# Minibinder variants against an ArsR family regulator

A tryptophan, flanked by phenylalanines, marked the modelled binding site on the target, a DNA-binding transcriptional regulator of the ArsR family. The binder was a four-helix protein of 72 residues. All structures and outcomes here were computed, not measured.

Target sequence: MARAATTSDVFNAIAEPRRRDILMLLRSGDRPVNEVAQALGIPQPGASKHLRVLREVGLVQDRRAGKQRVYGLDASGLRTVHEWTGGFERFWNESFERLDAYLQKLKAERAAGDEPGIDDGAGPSGQESGGWR

Starting binder: DESLEEKFIRYSKRLAAMIAEIKEVAGDVTAVIEFFKELKKEDPEAFIMEFLALAIGDPELGDKVVEYIKSQ

This is the structural model for those sequences.
């Protein structure tokens, strides 16, 4: 069985702009290699090489569709070992809570910027759950 | 039933929308970059998943995060 991709392997795969363009394209549905190549304006052998890299790190999968081989997004290789036991939805709910907390912190900082001298005396920055009305 | 790939697409759109709101509230991309900088330090695997979702949903912001990370 092939070794699971590391976080460094995944980051290197998606740091390449062409591979990100492929992932964006595949958001709207599975595509054969020739359509990927055409959409990105690159030769088909180049598109095949990028798709292979993305497949190797578990970001795309291929299947046969009639006479063609098509590629689509595959998120299964992106789950962390830590998040595996908590499930895919628990991971994303935690991600959204983290983003929401950060957003509320920024909103509080912006409101505090309109009133000088209050940035040090408050409790934790951002909105506090459970302590409000 | 929704496949794993369909769930990832749906979640990536939601995450990108939340990041766009962060950018809007902050007035530039700096707050987004700081968010991902801290996430990479605290939880590198969550960083990769959330960065991928951003890069798919908003590739221009994704490019800026990549530029920052590579400059480290």
């Amino acid at each position: 069985m092939a070794r699971a991709a590391t976080t460094s392997d995944v980051f290197n795969a998606i740091a390449e702009p062409r591979r990100r363009d492929i992932l964006m394209l595949l958001r709207s549905g599975d595509r054969p290699v020739n359509e990927v190549a055409q959409a990105l304006g690159i030769p088909q052998p180049g598109a095949s090489k990028h798709l292979r890299v993305l497949r190797e790190v578990g970001l795309v999968q291929d299947r046969r569709a009639g006479k063609q081989r098509v590629y689509g997004l595959d998120a299964s290789g992106l789950r962390t070992v830590h998040e595996w036991t908590g499930g895919f939805e628990r991971f994303w709910n935690e991600s959204f809570e983290r983003l929401d907390a950060y957003l509320q912190k920024l909103k509080a900082e912006r409101a505090a910027g309109d009133e000088p001298g209050i940035d040090d005396g408050a409790g934790p920055s951002g909105q506090e759950s459970g302590g409000w009305r | 039933d929704e496949s794993l790939e369909e769930k990832f697409i749906r979640y990536s759109k939601r995450l990108a929308a939340m990041i766009a709101e962060i950018k809007e509230v902050a007035g530039d991309v700096t707050a987004v970059i700081e968010f991902f900088k801290e996430l990479k330090k605290e939880d590198p695997e969550a960083f990769i998943m959330e960065f991928l979702a951003l890069a798919i949903g908003d590739p221009e912001l994704g490019d800026k995060v990549v530029e920052y990370i590579k400059s480290q």

1. With lysine in place of Glu5, asparagine in place of Tyr11 and glycine in place of Ala26, the binder came out behind the start in the prediction. No reliable pose emerged. Tyr11 had lain against the target's Phe88, Trp92 and Phe96, an aromatic patch that a small polar side chain probably covered poorly.

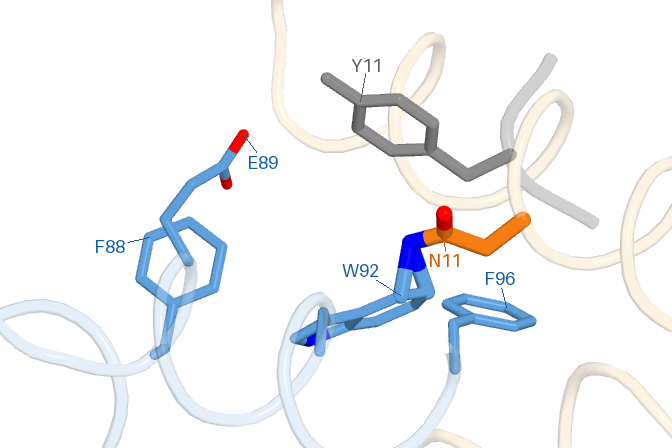
Asparagine in place of Tyr11 near target Phe88, Trp92 and Phe96, with the old side chain gray, the new one orange and target residues blue. Dashes in these pictures mark polar contacts in a single prediction; the text follows the consensus of the predictions, so the two can differ.

2. Tryptophan in place of both Glu21 and Phe51, glutamine in place of Ala31 and valine in place of Phe35 made predicted affinity fall sharply. The binder could not be placed with confidence. At stake were Glu21's salt bridge to target Lys107, the packing of Ala31 and Phe35 on target Tyr102, and Phe51's fit against target Phe11 and Ile14.

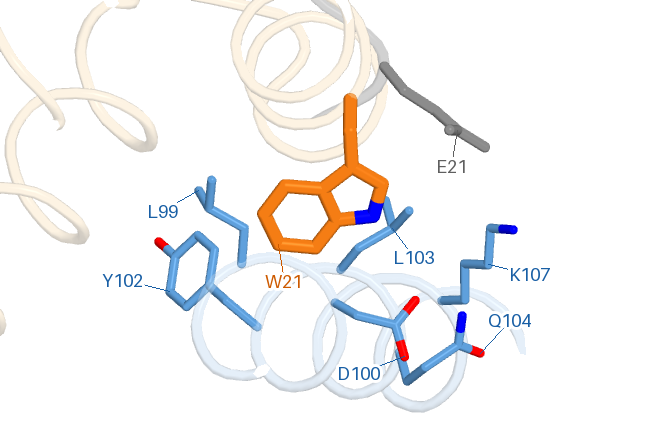
Tryptophan in place of Glu21, laid onto the earlier pose, near target Leu103 and Lys107.

3. Glutamine in place of Arg14, valine in place of Pro59 and glutamate in place of Asp63 were together predicted to be deleterious. The original residues had met the target's Phe96, Met24 and Arg20, respectively. Glutamate kept the negative charge, and without a dependable pose the cause stayed unclear.

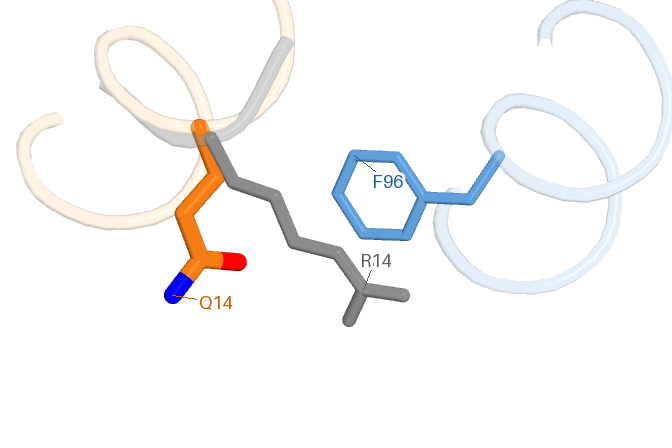
Glutamine in place of Arg14, laid onto the earlier pose, beside target Phe96.

4. Serine in place of Asp1, alanine in place of Ile48 and isoleucine in place of Met49 left predicted affinity about level. Ala48 lost target Phe11 but kept Thr7 and Val10, while Ile49 covered the same hydrophobic residues as methionine had. Position 1 made no lasting contact.

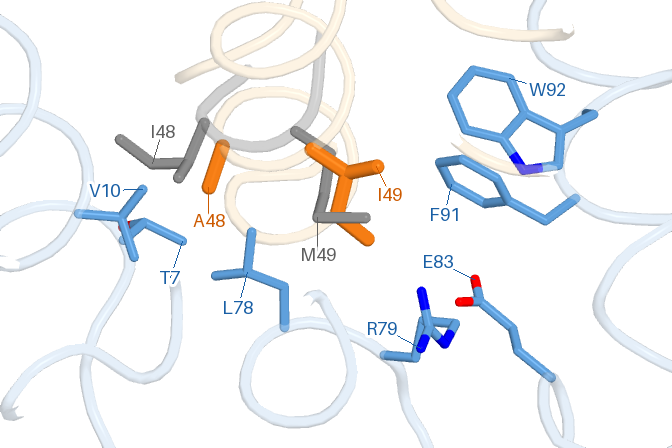
Isoleucine in place of Met49 and alanine in place of Ile48, near target Thr7, Val10, Leu78, Phe91 and Trp92.

5. The modelled interaction got weaker with glycine in place of Ala31, arginine in place of Glu50, lysine in place of Asp63 and glutamine in place of Lys70. Glu50 and Asp63 had formed salt bridges with the target's Arg98 and Arg20. Reversing those charges plausibly brought repulsion, though the new pose was uncertain.

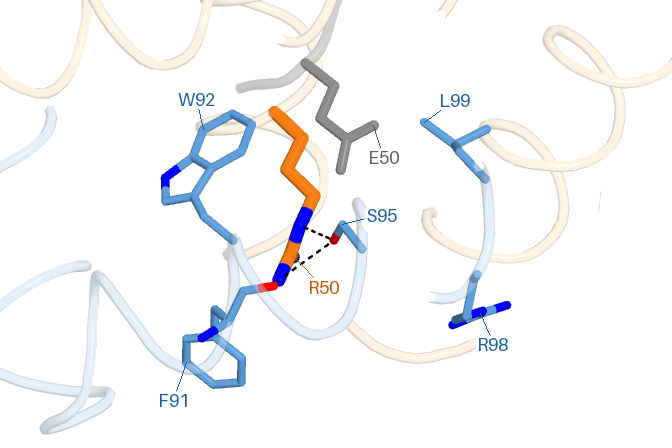
Arginine in place of Glu50, near target Ser95 and Arg98.

6. A variant with tryptophan in place of Phe35 and isoleucine in place of both Pro44 and Glu50 was less likely to bind, by the model. Its placement was unresolved. Isoleucine could supply neither Glu50's hydrogen bond to target Ser95 nor its salt bridge, and the larger ring at 35 may also have mattered.

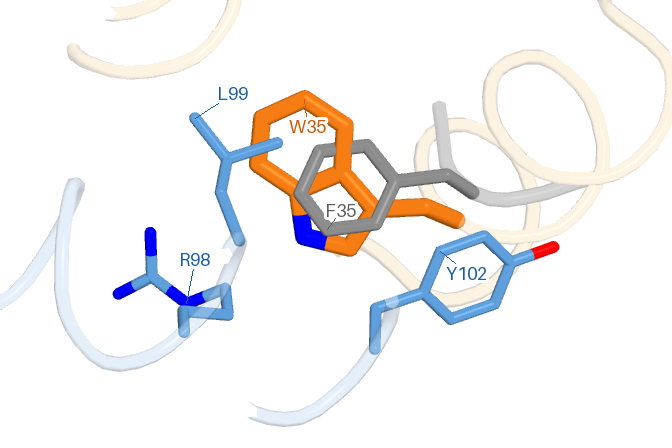
Tryptophan in place of Phe35, laid onto the earlier pose, near target Arg98, Leu99 and Tyr102.

7. Serine in place of both Ile22 and Leu52 came out far behind in the prediction, with no trustworthy pose. Ile22 had rested on the target's Tyr102, Leu103 and Leu106, and Leu52 on its Ile14 and Leu78. Small polar serines probably removed hydrophobic packing from both patches at once.

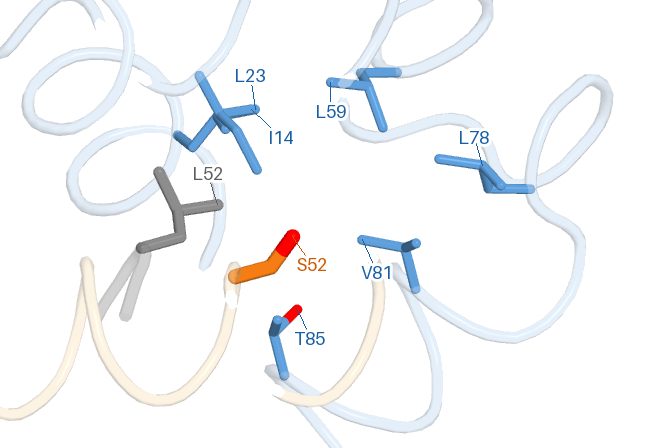
Serine in place of Leu52, near target Ile14, Leu59 and Leu78.

8. Asparagine in place of Lys7 and leucine in place of Glu45 were predicted to be neutral. Position 7 traded a salt bridge with target Glu89 for a hydrogen bond to Trp92, and Leu45 reached target Val81 and Trp84. The binder's Phe8 and Tyr11 lost target Phe88, perhaps offsetting the gains.

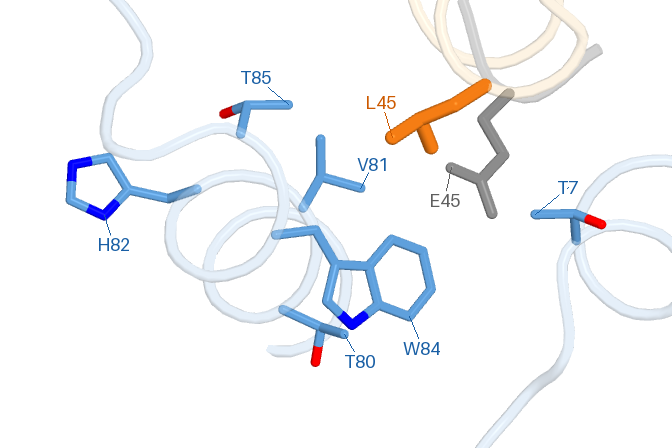
Leucine in place of Glu45, near target Val81 and Trp84.

9. Predicted affinity fell with tryptophan in place of Ala26, isoleucine in place of Ala31 and leucine in place of Ala46. Ala31 and Ala46 had sat against the target's Tyr102 and Phe91. Larger side chains may have crowded these spots, but no firm pose was available to show it.

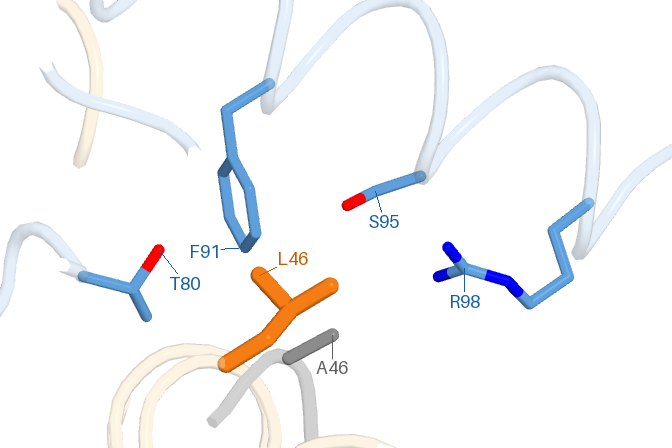
Leucine in place of Ala46, laid onto the earlier pose, near target Phe91 and Ser95.

10. Aspartate in place of Leu4, alanine in place of Arg14 and methionine in place of Ile48 came out about even in the prediction, so the start remained the current lead. Asp4 only grazed target Phe88, Ala14 still met target Phe96, and Met48 retained target Thr7 and Val10. These positions appeared fairly tolerant.

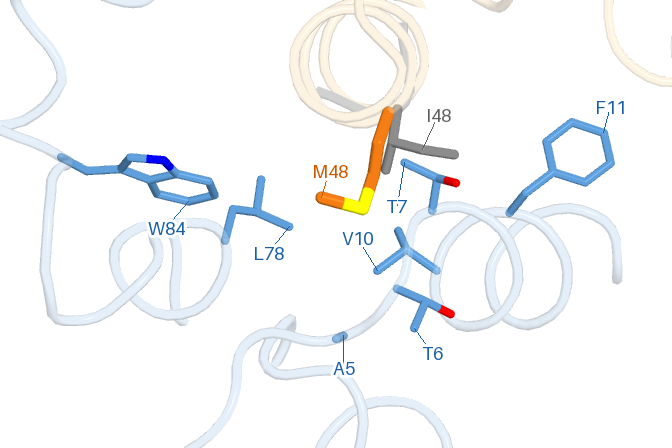
Methionine in place of Ile48, near target Thr7, Val10 and Phe11.

11. With valine in place of Glu5 and tyrosine in place of Phe35, predicted affinity rose, and both mutations were carried forward. Val5 added target Ala75 to the existing Leu73 contact, while Tyr35 kept a ring against target Arg98, Leu99 and Tyr102. The extra nonpolar packing may have helped, but neither mutation was tested alone.

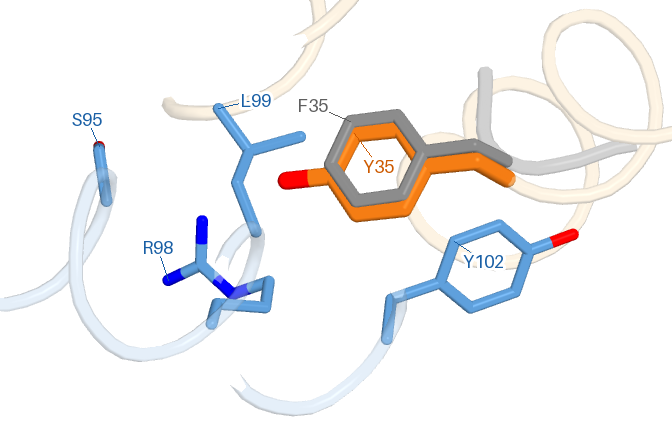
Tyrosine in place of Phe35, near target Arg98, Leu99 and Tyr102.

12. Arginine in place of Lys7 and glutamate in place of both Lys13 and Leu15 were predicted to be neutral relative to the current lead, and were not kept. Arg7 preserved the salt bridge to target Glu89. Glu13 gained one with target Arg27, possibly balancing Glu15's lost packing against target Trp92.

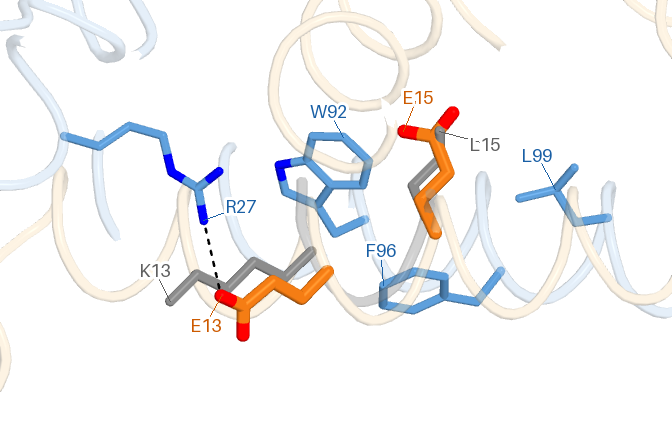
Glutamate in place of both Leu15 and Lys13, near target Arg27, Trp92 and Leu99.

13. Valine in place of Ile48 and lysine in place of Ile69 left the modelled interaction essentially unchanged, and the current lead stood. Both positions lost contact with target Phe11, suggesting that these particular contacts were dispensable.

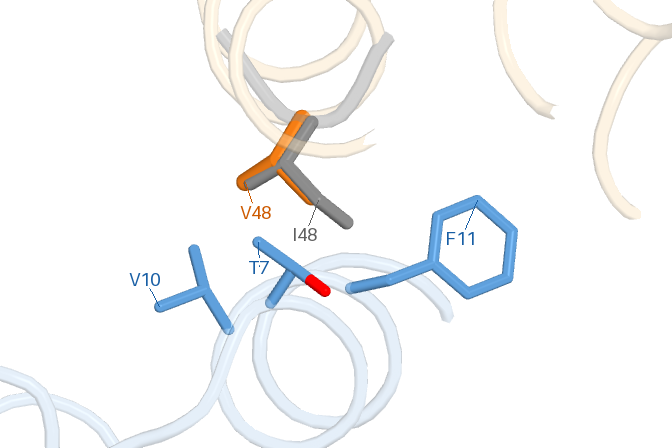
Valine in place of Ile48, near target Thr7, Val10 and Phe11.

14. Phenylalanine in place of Met18, isoleucine in place of Ala53 and methionine in place of Asp63 made binding less likely, by the model. Positions 18 and 53 kept their partners, but the salt bridge to target Arg20 disappeared. That loss was a plausible cause, although the binder's Val5, Tyr11 and Ile19 also shed contacts.

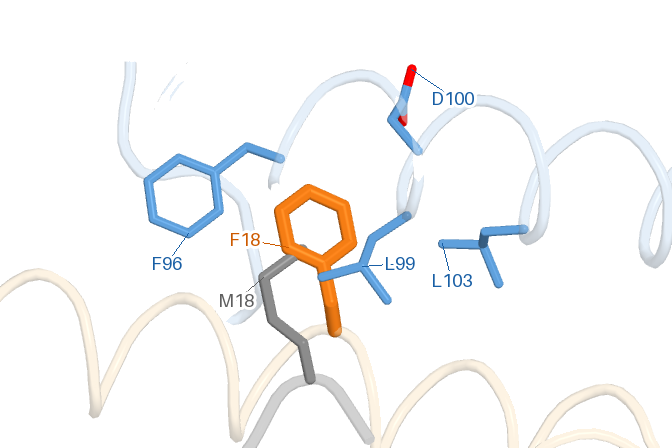
Phenylalanine in place of Met18, near target Phe96, Leu99 and Asp100.

15. A variant with serine in place of Val5 and leucine in place of both Phe51 and Ala55 came out ahead in the prediction and became the current lead. Ser5 only brushed the target, Leu51 retained target Phe11 and Ile14, and Leu55 newly reached that same Ile14. The binder's Glu67 gained a salt bridge to target Arg20, and its Lys70 a hydrogen bond to the backbone of target Ala15, suggesting better seating of the fourth helix.

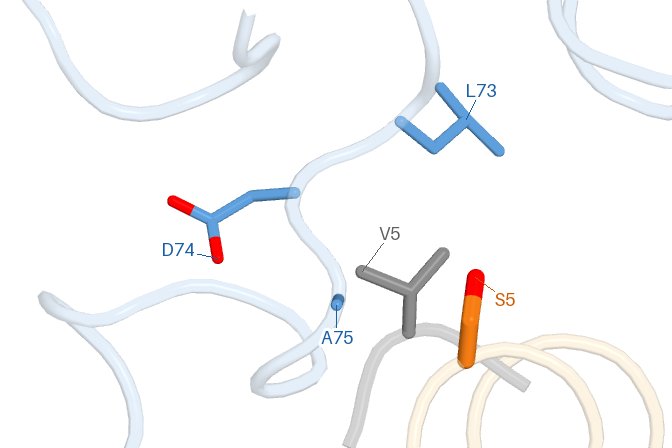
Serine in place of Val5, near target Leu73, Asp74 and Ala75.

16. Lysine in place of both Glu24 and Gly27, leucine in place of Ile56 and phenylalanine in place of Ile69 were predicted to be beneficial, and all were kept. Leu56 exchanged target Leu73 for Leu23 and preserved its backbone hydrogen bond to target Arg27, while Phe69 set a ring against target Phe11. Better packing may have outweighed Lys27's approach to the like-charged target Arg110, though the contacts gave no clear explanation. Lys24 had no steady partner.

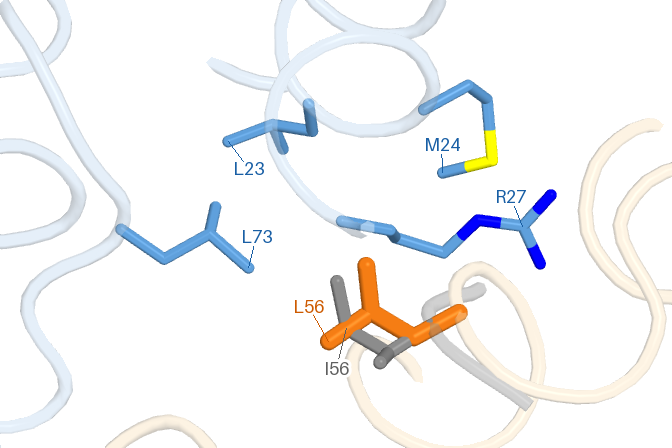
Leucine in place of Ile56, near target Leu23, Arg27 and Leu73.

17. With tryptophan in place of both Ala46 and Val66, the modelled interaction got much weaker. Trp46 added contacts with the target's Thr85, Glu94 and Ser95, and Trp66 kept valine's partners. However, the binder's Ser5 lost a hydrogen bond to the backbone of target Leu73, and its Met49 left target Leu78. The bulky rings may have shifted the wider interface.

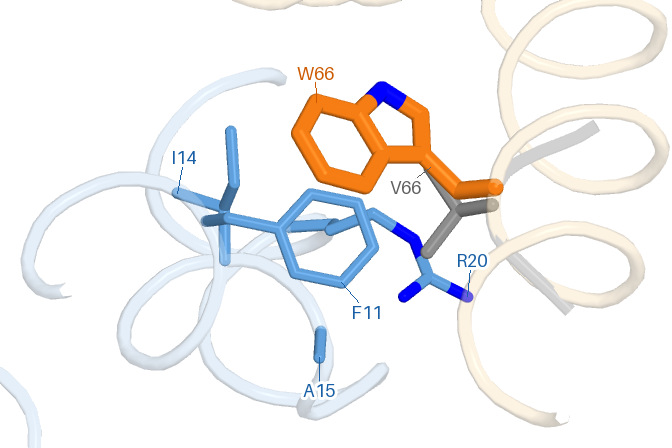
Tryptophan in place of Val66, near target Phe11, Ile14 and Arg20.

Variant 16 was the best overall, far ahead of the start in the prediction. It differed from the start by Ser5, Lys24, Lys27, Tyr35, Leu51, Leu55, Leu56 and Phe69.

Final binder: DESLSEKFIRYSKRLAAMIAEIKKVAKDVTAVIEYFKELKKEDPEAFIMELLALLLGDPELGDKVVEYFKSQ

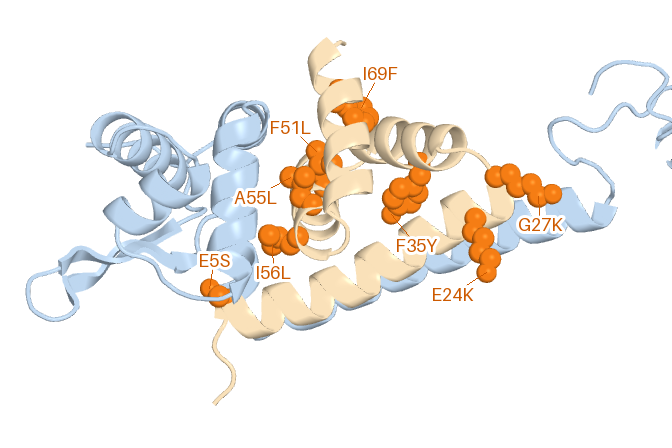
The final complex, with the target pale blue, the binder pale orange and side chains that differ from the start as orange spheres.

The predictions favored a broad hydrophobic face, although grouped mutations left each position's role an inference. Aromatic side chains at binder positions 8 and 11 covered target Phe88 and Trp92, while the binder's Met18, Ile22 and Tyr35 lined the target helix from Phe96 to Leu106. Leucines at binder positions 51, 52, 55 and 56 suited the surface around target Ile14 and Leu23. Acids at binder positions 50, 63 and 67 paired with the target's Arg98 and Arg20.

The model also favored keeping alanine at binder positions 31 and 46, whereas position 48 accepted several nonpolar side chains. It disfavored variants that removed or reversed the charges at 50 and 63, put small polar residues at 11, 22 and 52, or placed tryptophans at 46 and 66.